An arginine stands out among the largely nonpolar residues of the binding site on this target, the lasso peptide biosynthesis B2 protein from Sphingomonas. A 94-residue minibinder was modelled against the site and varied in successive rounds, each compared with the baseline, the best design at that point. All structures were predictions, and every statement about binding was computed from them rather than measured.

Target sequence: MAWPAGGGQSGRVARRLLSRFAAVTPERRRLLAEAAAALVAAWLLIRVRPFLKTLAFGQPAAGHDDGVAPRHLASAVVSAAGKLPWPMVCFPQGLALQRMLRRRGHDARLHYGIARPGEGPLKAHVWVSLDGETLVGGETAAEFREVARYP

Starting binder sequence: NNPPFTQEFPFSKEQSERIAKLLQRLLDLAEKEDEKVNKLVRELIVEFPQKLAEGKEKAVDVLKKYEKEVENEEIKEVIKELREFIEEIIKEEQ

Modelled complex:
Amino acid sequence: MAWPAGGGQSGRVARRLLSRFAAVTPERRRLLAEAAAALVAAWLLIRVRPFLKTLAFGQPAAGHDDGVAPRHLASAVVSAAGKLPWPMVCFPQGLALQRMLRRRGHDARLHYGIARPGEGPLKAHVWVSLDGETLVGGETAAEFREVARYP
Amino acid sequence: NNPPFTQEFPFSKEQSERIAKLLQRLLDLAEKEDEKVNKLVRELIVEFPQKLAEGKEKAVDVLKKYEKEVENEEIKEVIKELREFIEEIIKEEQ
Repeated sequence: MAWPAGGGQSGRVARRLLSRFAAVTPERRRLLAEAAAALVAAWLLIRVRPFLKTLAFGQPAAGHDDGVAPRHLASAVVSAAGKLPWPMVCFPQGLALQRMLRRRGHDARLHYGIARPGEGPLKAHVWVSLDGETLVGGETAAEFREVARYP
Repeated sequence: NNPPFTQEFPFSKEQSERIAKLLQRLLDLAEKEDEKVNKLVRELIVEFPQKLAEGKEKAVDVLKKYEKEVENEEIKEVIKELREFIEEIIKEEQ
């Protein structure tokens, strides 16, 4: 699809995005909205609160387990992060997913690591584990030295 | 196109190597210390990259905070070295 020159481009792109959102199930739409809200909230809290206090956002009191599989929650966070108008950095993504999991009673752990010397650009990475199994971020986690785990 | 949950920082190859070595040194030193010092160093290493994404000056502020709080002279010297390196980068960009 070529990007047309002229005043209709923003409306055309917005209409396509709205059409694709409406095509997913109502349950998926609710998960995507929850994920987007959590991502934005985590991002804002990191910017405006002392860092250690932002960790509580990922560790809320447990609520109702709606039965959504953890992998579907992870998929919703990844999808929502990719649709935000700015590149979402790694730590808010981890906090958002951890929050969604723990609100449903899952004992999700957030891990944070940094790249070792000689591994190219300086990088940071998060991964989320549940019941001793890495749910997201596991493919590359071994490339990083773990610095912290929450809790 | 980075994998989800990964964040890359826009430093030169030489700058990245130096920063990564200093962070590794901090972790190695912290592992030999009591729980309080070890915890503070790890908090620094988590917070520093978050503030670095907001700006190098914000990252310097984080380093100053931990440089003051840590009660280990060798670790303070490494934090100072990292802070001075970031300050040098800021100066060169002006």

The starting binder laid a short strand alongside the target's residues 122 to 124. Its first helix ran past the target's Pro117 loop and Arg145, and its second helix faced the target's Phe51, Phe91 and Tyr112. Substitutions are always in the binder.

## Round 1

Glu17Val + Ala20Met was predicted to diminish binding. In the first helix, Glu17 had touched the target's Pro117 and hydrogen-bonded to the Gly118 backbone, whereas valine only grazed that loop. Met20 traded Pro117 for the target's Ile114, Ala115 and Leu122. The binder also moved, and its Phe5 left the target's Val78 and Gln93, which may have outweighed the new packing.

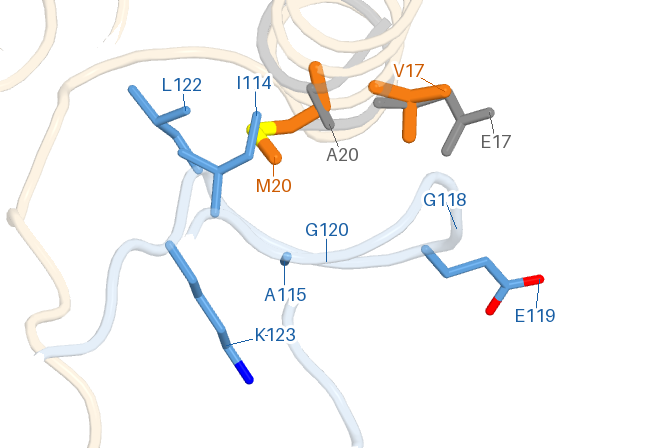
Ala20Met and Glu17Val near the target's Ile114, Gly118 and Leu122, with old side chains in gray, new ones in orange and target residues in blue. Only one of the repeated predictions is pictured each time, with dashes for its possible hydrogen bonds; the text counts only contacts that most of the models share.

## Round 2

Phe11Tyr + Val46Ile ranked far worse. The loop residue Phe11 had rested on the target's Leu122, but the more polar tyrosine found no lasting partner. In the second helix, Ile46 kept the target's Phe51 and Tyr112 and exchanged Phe91 for Val147. The binder again settled differently, loosening its Phe5 contacts.

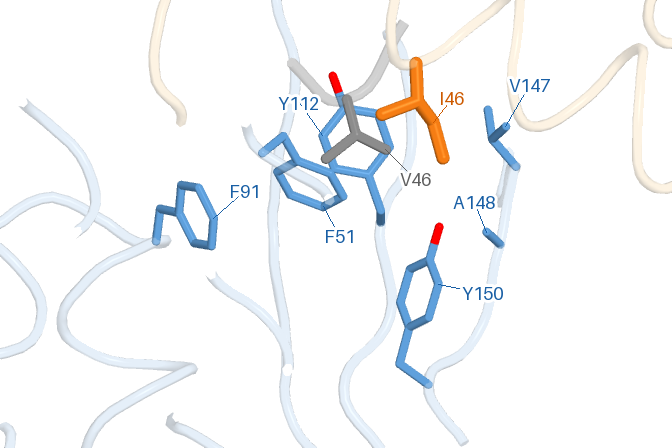
Val46Ile with the target's Phe51, Phe91, Tyr112 and Val147.

## Round 3

Predicted binding was much weaker with Phe5Ile + Gln24Pro. Isoleucine kept the backbone pairing with the target's Val126 but lost Val78, Gly94 and the hydrogen bonds to Gln93 and His125. Pro24 gave up the glutamine's hydrogen bond to the target's Arg145. Proline also lacks the amide hydrogen that a helix needs, so either substitution could have been costly.

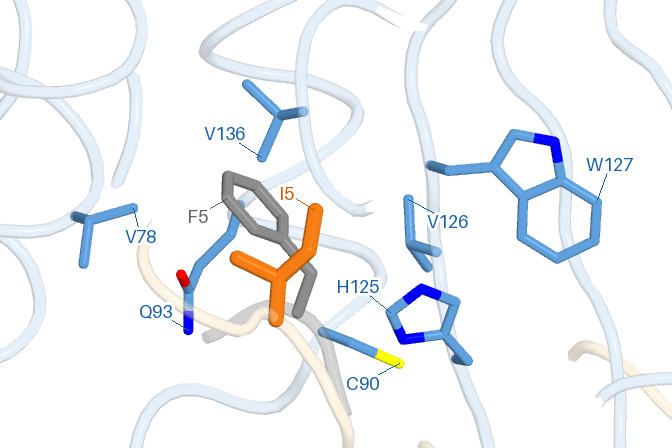
Phe5Ile with the target's Val78, Gln93, His125 and Val126.

## Round 4

Phe9Trp + Glu54Arg was expected to reduce affinity. Trp9 reached the target's Ile114, but the backbone hydrogen bond from this strand position to Leu122 disappeared, suggesting that the larger ring disturbed the pairing. Arg54 gained a hydrogen bond to the backbone of the target's Arg47, although it brought a positive charge beside that residue.

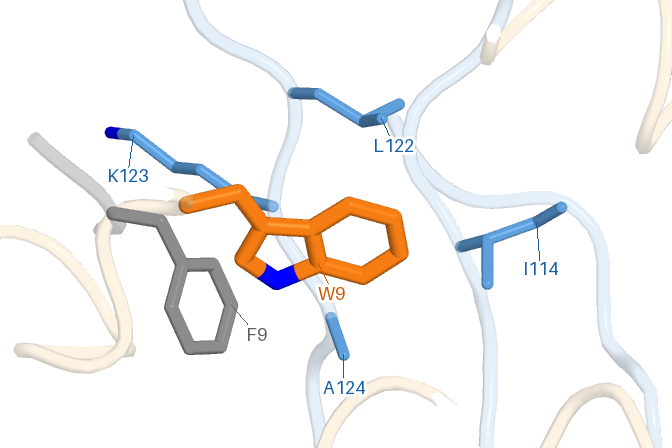
Phe9Trp with the target's Ile114, Leu122, Lys123 and Ala124.

## Round 5

Pro3Asp + Gln7Tyr was predicted to boost binding and became the baseline. Pro3 had made no persistent contact, and aspartate only brushed the target's His125. On the strand, Tyr7 preserved the glutamine's contacts with the target's Val89 and Cys90 and its backbone pairing with Ala124. An aromatic ring may cover that nonpolar patch better, and binder residues 4 and 24 gained hydrogen bonds, but other contacts were lost and the cause remained uncertain.

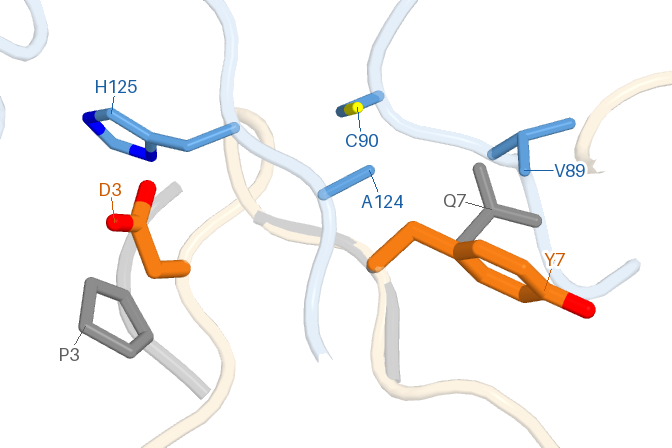
Gln7Tyr and Pro3Asp with the target's Val89, Cys90, Ala124 and His125.

## Round 6

Phe9Tyr + Leu27Arg + Glu43Asp ranked far worse. Tyr9 kept the phenylalanine's contacts, and position 43 moved from the target's Leu52 to Phe51. The clearest change was in the first helix, where Leu27 had lain against the target's Ile114, Arg145 and Val147. Arginine lost both aliphatic partners and put a like charge next to Arg145, a plausible source of the penalty.

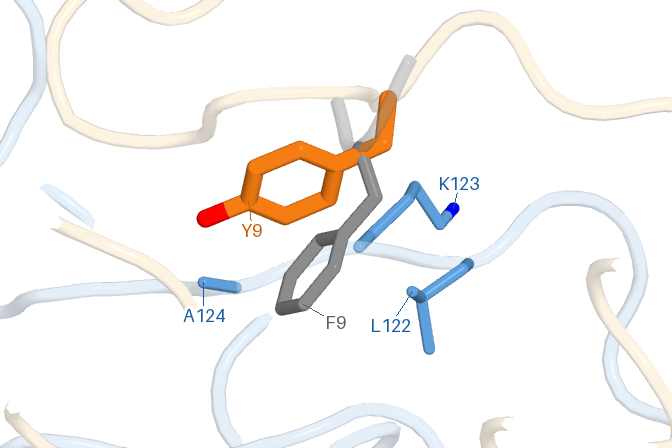
Phe9Tyr with the target's Leu122, Lys123 and Ala124.

## Round 7

With Pro4Ala + Glu31Leu, predicted binding was weaker. Ala4 retained the target's Val78 and a hydrogen bond to Gln93 but no longer packed against the latter. Leu31 could not replace the glutamate's salt bridge to the target's Arg145. The lost charge pair and a more flexible binder loop were both possible explanations.

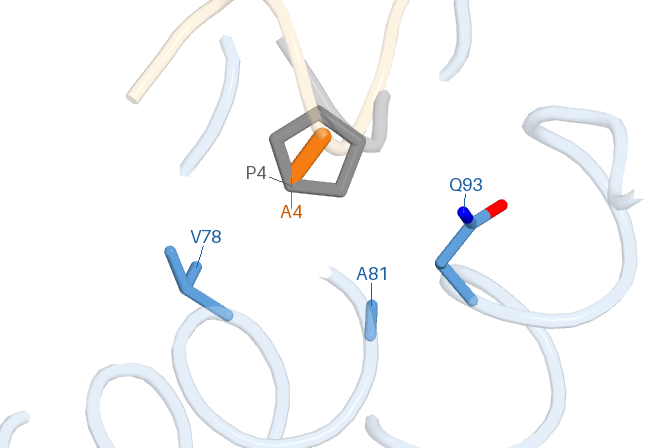
Pro4Ala with the target's Val78, Ala81 and Gln93.

## Round 8

Gln24Asn + Pro49Leu + Gln50Ile was expected to enhance affinity, and all three were carried forward. The shorter Asn24 kept hydrogen bonds to the target's Ala115 backbone and Arg145, and its own backbone also engaged Arg145. Pro49 had scarcely reached the target, whereas leucine settled against Ile114 and Ala124. Ile50 kept the target's Phe91 and exchanged Ile46 for Phe51. Better nonpolar packing and the removal of a proline from the second helix may both have helped, though no substitution was tested alone.

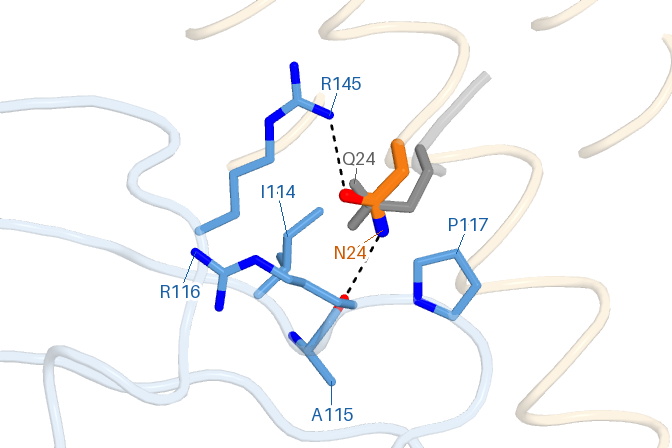
Gln24Asn with the target's Ala115, Pro117 and Arg145.

## Round 9

Glu17Ile + Leu23Trp + Glu47Val left predicted binding essentially unchanged, and the baseline was kept. Trp23 improved on the leucine's marginal contact with the target's Ile114 and Leu122 and hydrogen-bonded to the Ala115 backbone. Ile17 moved to the target's Glu119, losing the Gly118 hydrogen bond, while Val47 stayed on Phe51. Gains and losses around this target loop may have cancelled.

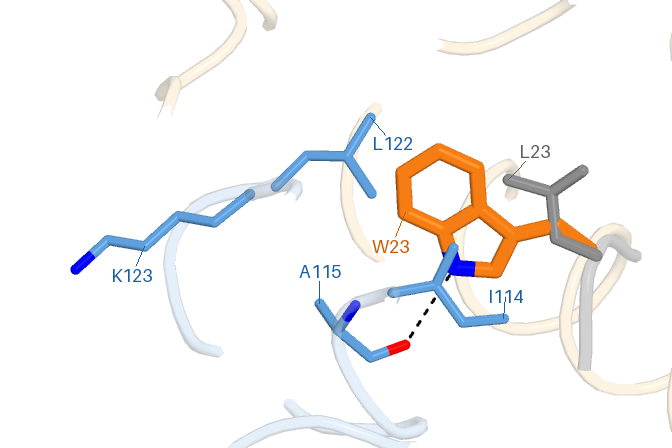
Leu23Trp with the target's Ile114, Ala115 and Leu122.

## Round 10

Glu17Arg + Glu47Ala ranked level with the baseline. Arg17 lost the target's Pro117 and the hydrogen bond to Gly118, and even a small alanine at position 47 still touched Phe51. Neither glutamate appeared essential, which made the lost hydrogen bond a less likely explanation for round 1.

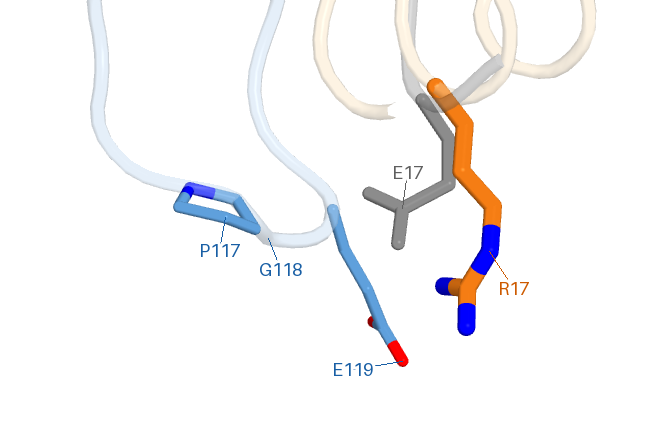
Glu17Arg with the target's Pro117, Gly118 and Glu119.

## Round 11

Pro4Trp + Glu8Ile + Arg42Val was predicted to diminish binding sharply. Trp4 lost the proline's contact with the target's Val78, and Val42 lost the arginine's packing and hydrogen bond at Val147. The binder was repositioned, with strand residue 8 leaving the target's Pro121 and Lys123 for Ala33. This displacement could not be traced to one substitution.

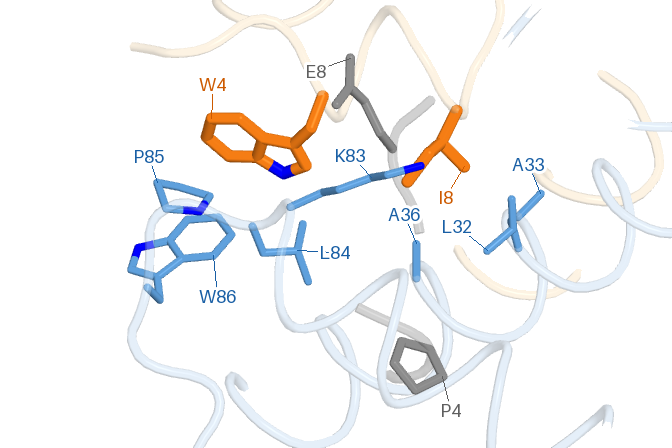
Pro4Trp and Glu8Ile near the target's Ala33, Pro85 and Trp86, with the earlier binder superimposed on the variant's pose.

## Round 12

No clear change in predicted affinity followed Tyr7Phe + Val46Ile + Ala53Val. Phe7 kept the target's Val89 and the Ala124 pairing, suggesting that the tyrosine hydroxyl was dispensable. In the second helix, Ile46 added the target's Tyr150 and Val53 added Val89, while Leu49 lost Ala124. The tolerance of Ile46 here cast suspicion on Phe11Tyr in round 2, although the baselines differed.

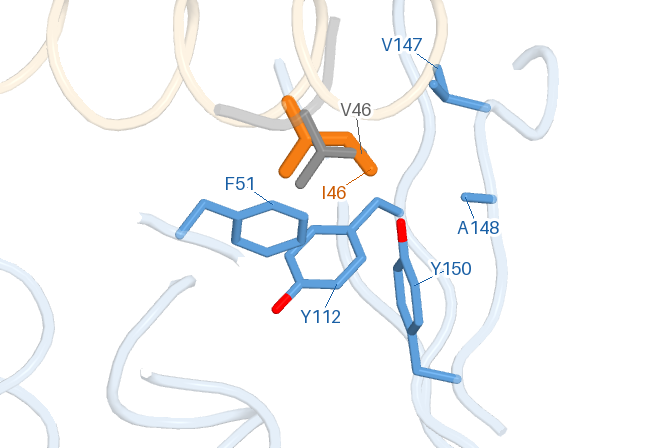
Val46Ile with the target's Phe51, Tyr112, Val147 and Tyr150.

## Round 13

Tyr7Asn + Glu17Gln + Glu43Trp was expected to reduce affinity greatly. Asn7 maintained the strand pairing and gained a hydrogen bond to the target's Cys90 backbone, but offered far less nonpolar surface to Val89. Gln17 lost its hold on the target's Pro117 and Gly118, and the bulky Trp43 added Leu52 to Phe51. Because position 17 had tolerated similar losses, the missing ring at position 7 or crowding at 43 seemed likelier causes.

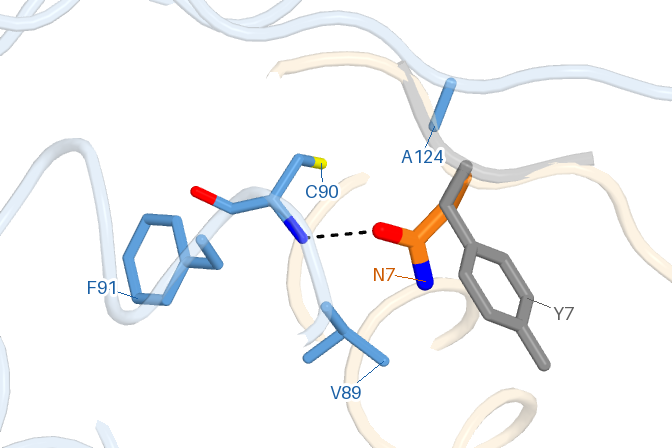
Tyr7Asn with the target's Val89, Cys90 and Ala124.

## Round 14

Phe5Met + Glu31Asp + Glu54Gln ranked about the same as the baseline. Met5 lost the target's Val78 but gained Val126 packing and kept the hydrogen bonds to His125 and Val126. A flexible, unbranched side chain may suit this site better than the isoleucine of round 3. Asp31 preserved the salt bridge to the target's Arg145, and Gln54 remained against Arg47.

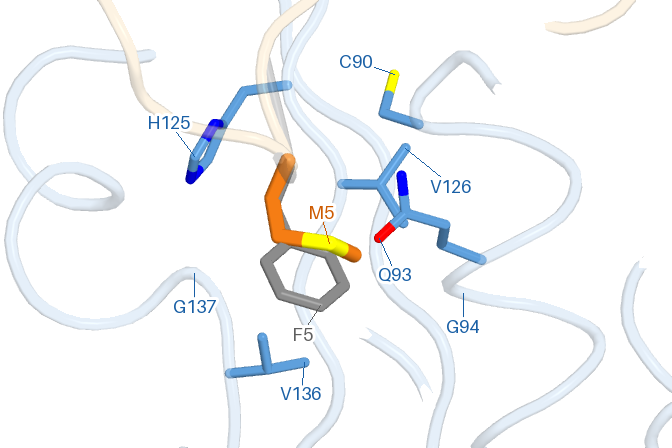
Phe5Met with the target's Gln93, His125, Val126 and Val136.

## Round 15

Predicted binding held steady with Ile45Val + Glu47Lys + Glu54Leu, all in the second helix. Val45 still met the target's Val147, and Lys47 still met Phe51 despite the charge reversal. Leu54 kept the target's Arg47 and added Ile46. An acid therefore seemed unnecessary at binder positions 47 and 54.

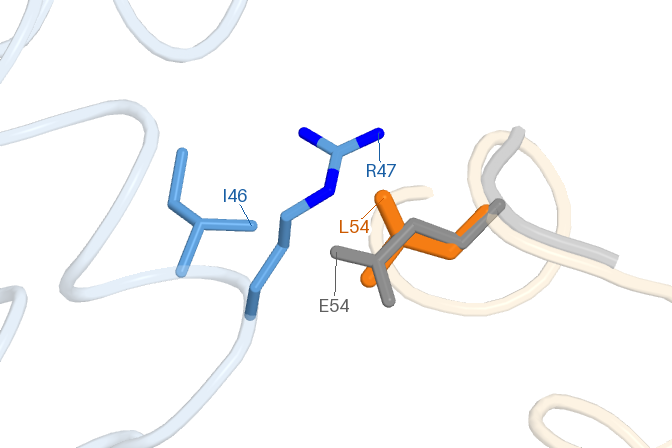
Glu54Leu with the target's Ile46 and Arg47.

## Round 16

Glu43Gln + Ile50Phe made little difference to expected affinity. Gln43 stayed on the target's Phe51. Phe50 kept the isoleucine's partners, Phe51 and Phe91, and extended to the target's Ile46, Leu95 and Tyr112. The binder's Leu49 meanwhile lost the target's Ala124, perhaps offsetting the broader contact.

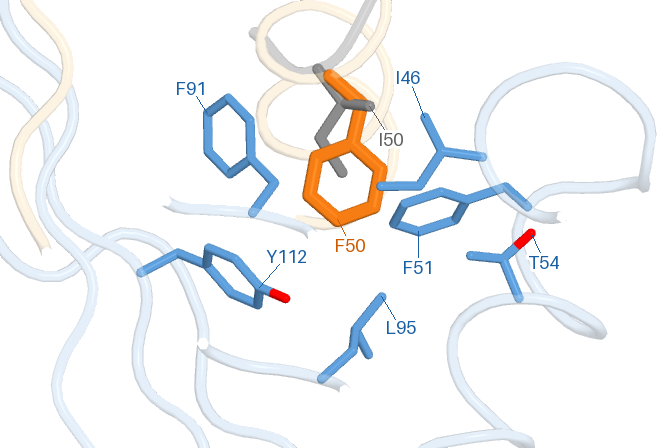
Ile50Phe with the target's Phe51, Phe91, Leu95 and Tyr112.

## Round 17

Glu8Lys + Glu31Met had no appreciable effect on the ranking. Lys8 retained the target's Pro121 but lost Lys123, and Met31 gave up the salt bridge to Arg145. That bridge thus appeared dispensable in this baseline, possibly because the binder's Asn24 and Asp28 also engaged the arginine. Its loss alone was a doubtful explanation for round 7.

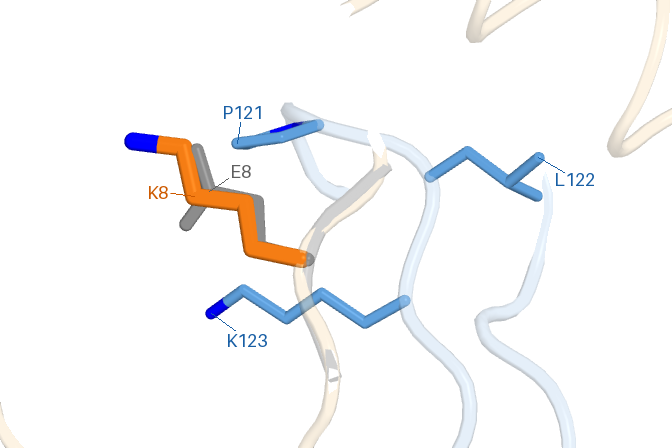
Glu8Lys with the target's Pro121, Leu122 and Lys123.

## Round 18

Ala20Lys + Glu54Gln was predicted to bind about as well as the baseline. Ala20 had only skimmed the target's loop, whereas lysine lay along it and hydrogen-bonded to the Arg116 and Gly120 backbones. Gln54 added a hydrogen bond to the target's Ile46 backbone. The binder's Glu17 and Lys21 both lost the target's Pro117, so contacts may simply have been redistributed.

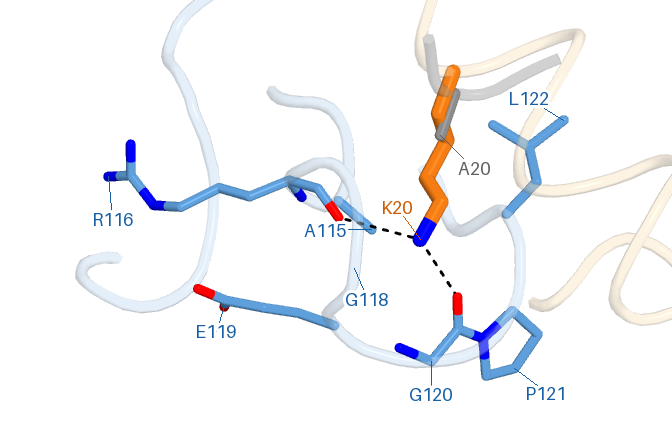
Ala20Lys with the target's Arg116, Gly120, Pro121 and Leu122.

## Final design and target preferences

The best design was the baseline from round 8, carrying Pro3Asp + Gln7Tyr + Gln24Asn + Pro49Leu + Gln50Ile. It ranked far better than the starting binder, and its interface was predicted with confidence.

Final binder sequence: NNDPFTYEFPFSKEQSERIAKLLNRLLDLAEKEDEKVNKLVRELIVEFLIKLAEGKEKAVDVLKKYEKEVENEEIKEVIKELREFIEEIIKEEQ

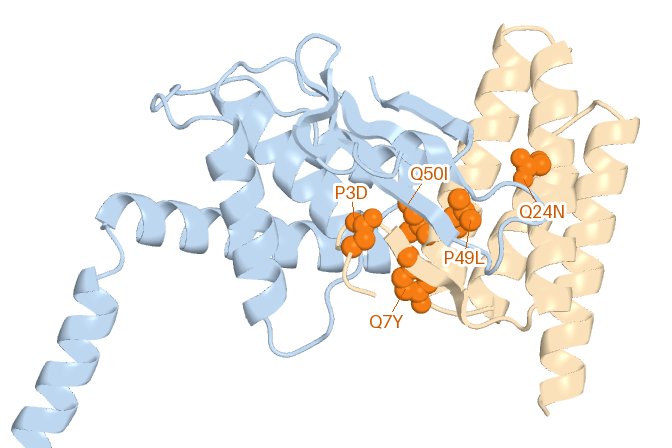
The final complex, with the target in pale blue, the binder in pale orange and side chains that differ from the start as orange spheres.

The predictions favored backbone pairing of binder residues 5, 7 and 9 with the target's Val126, Ala124 and Leu122, supported by nonpolar side chains. Phenylalanine or methionine suited position 5, tyrosine or phenylalanine position 7, and phenylalanine positions 9 and 11. In the first helix, the favored arrangement placed Leu27 against the target's Ile114 and Val147, with Asn24 and Asp28 facing Arg145. In the second, it placed Leu49 against the target's Ile114 and Ala124, and nonpolar residues at 46 and 50 against the aromatic patch of Phe51, Phe91 and Tyr112. Binder positions 17, 47 and 54 accepted varied chemistry, and extra contacts alone did not ensure a better rank.

Because substitutions came in groups, the features to avoid were inferences. The predictions argued against proline within the contacting helices, a positive charge at position 27, a small polar residue at 7, bulk that disrupts strand pairing at 9, and replacement of the binder's Pro4 or Phe11. Above all, they favored keeping the binder seated with its strand paired to the target.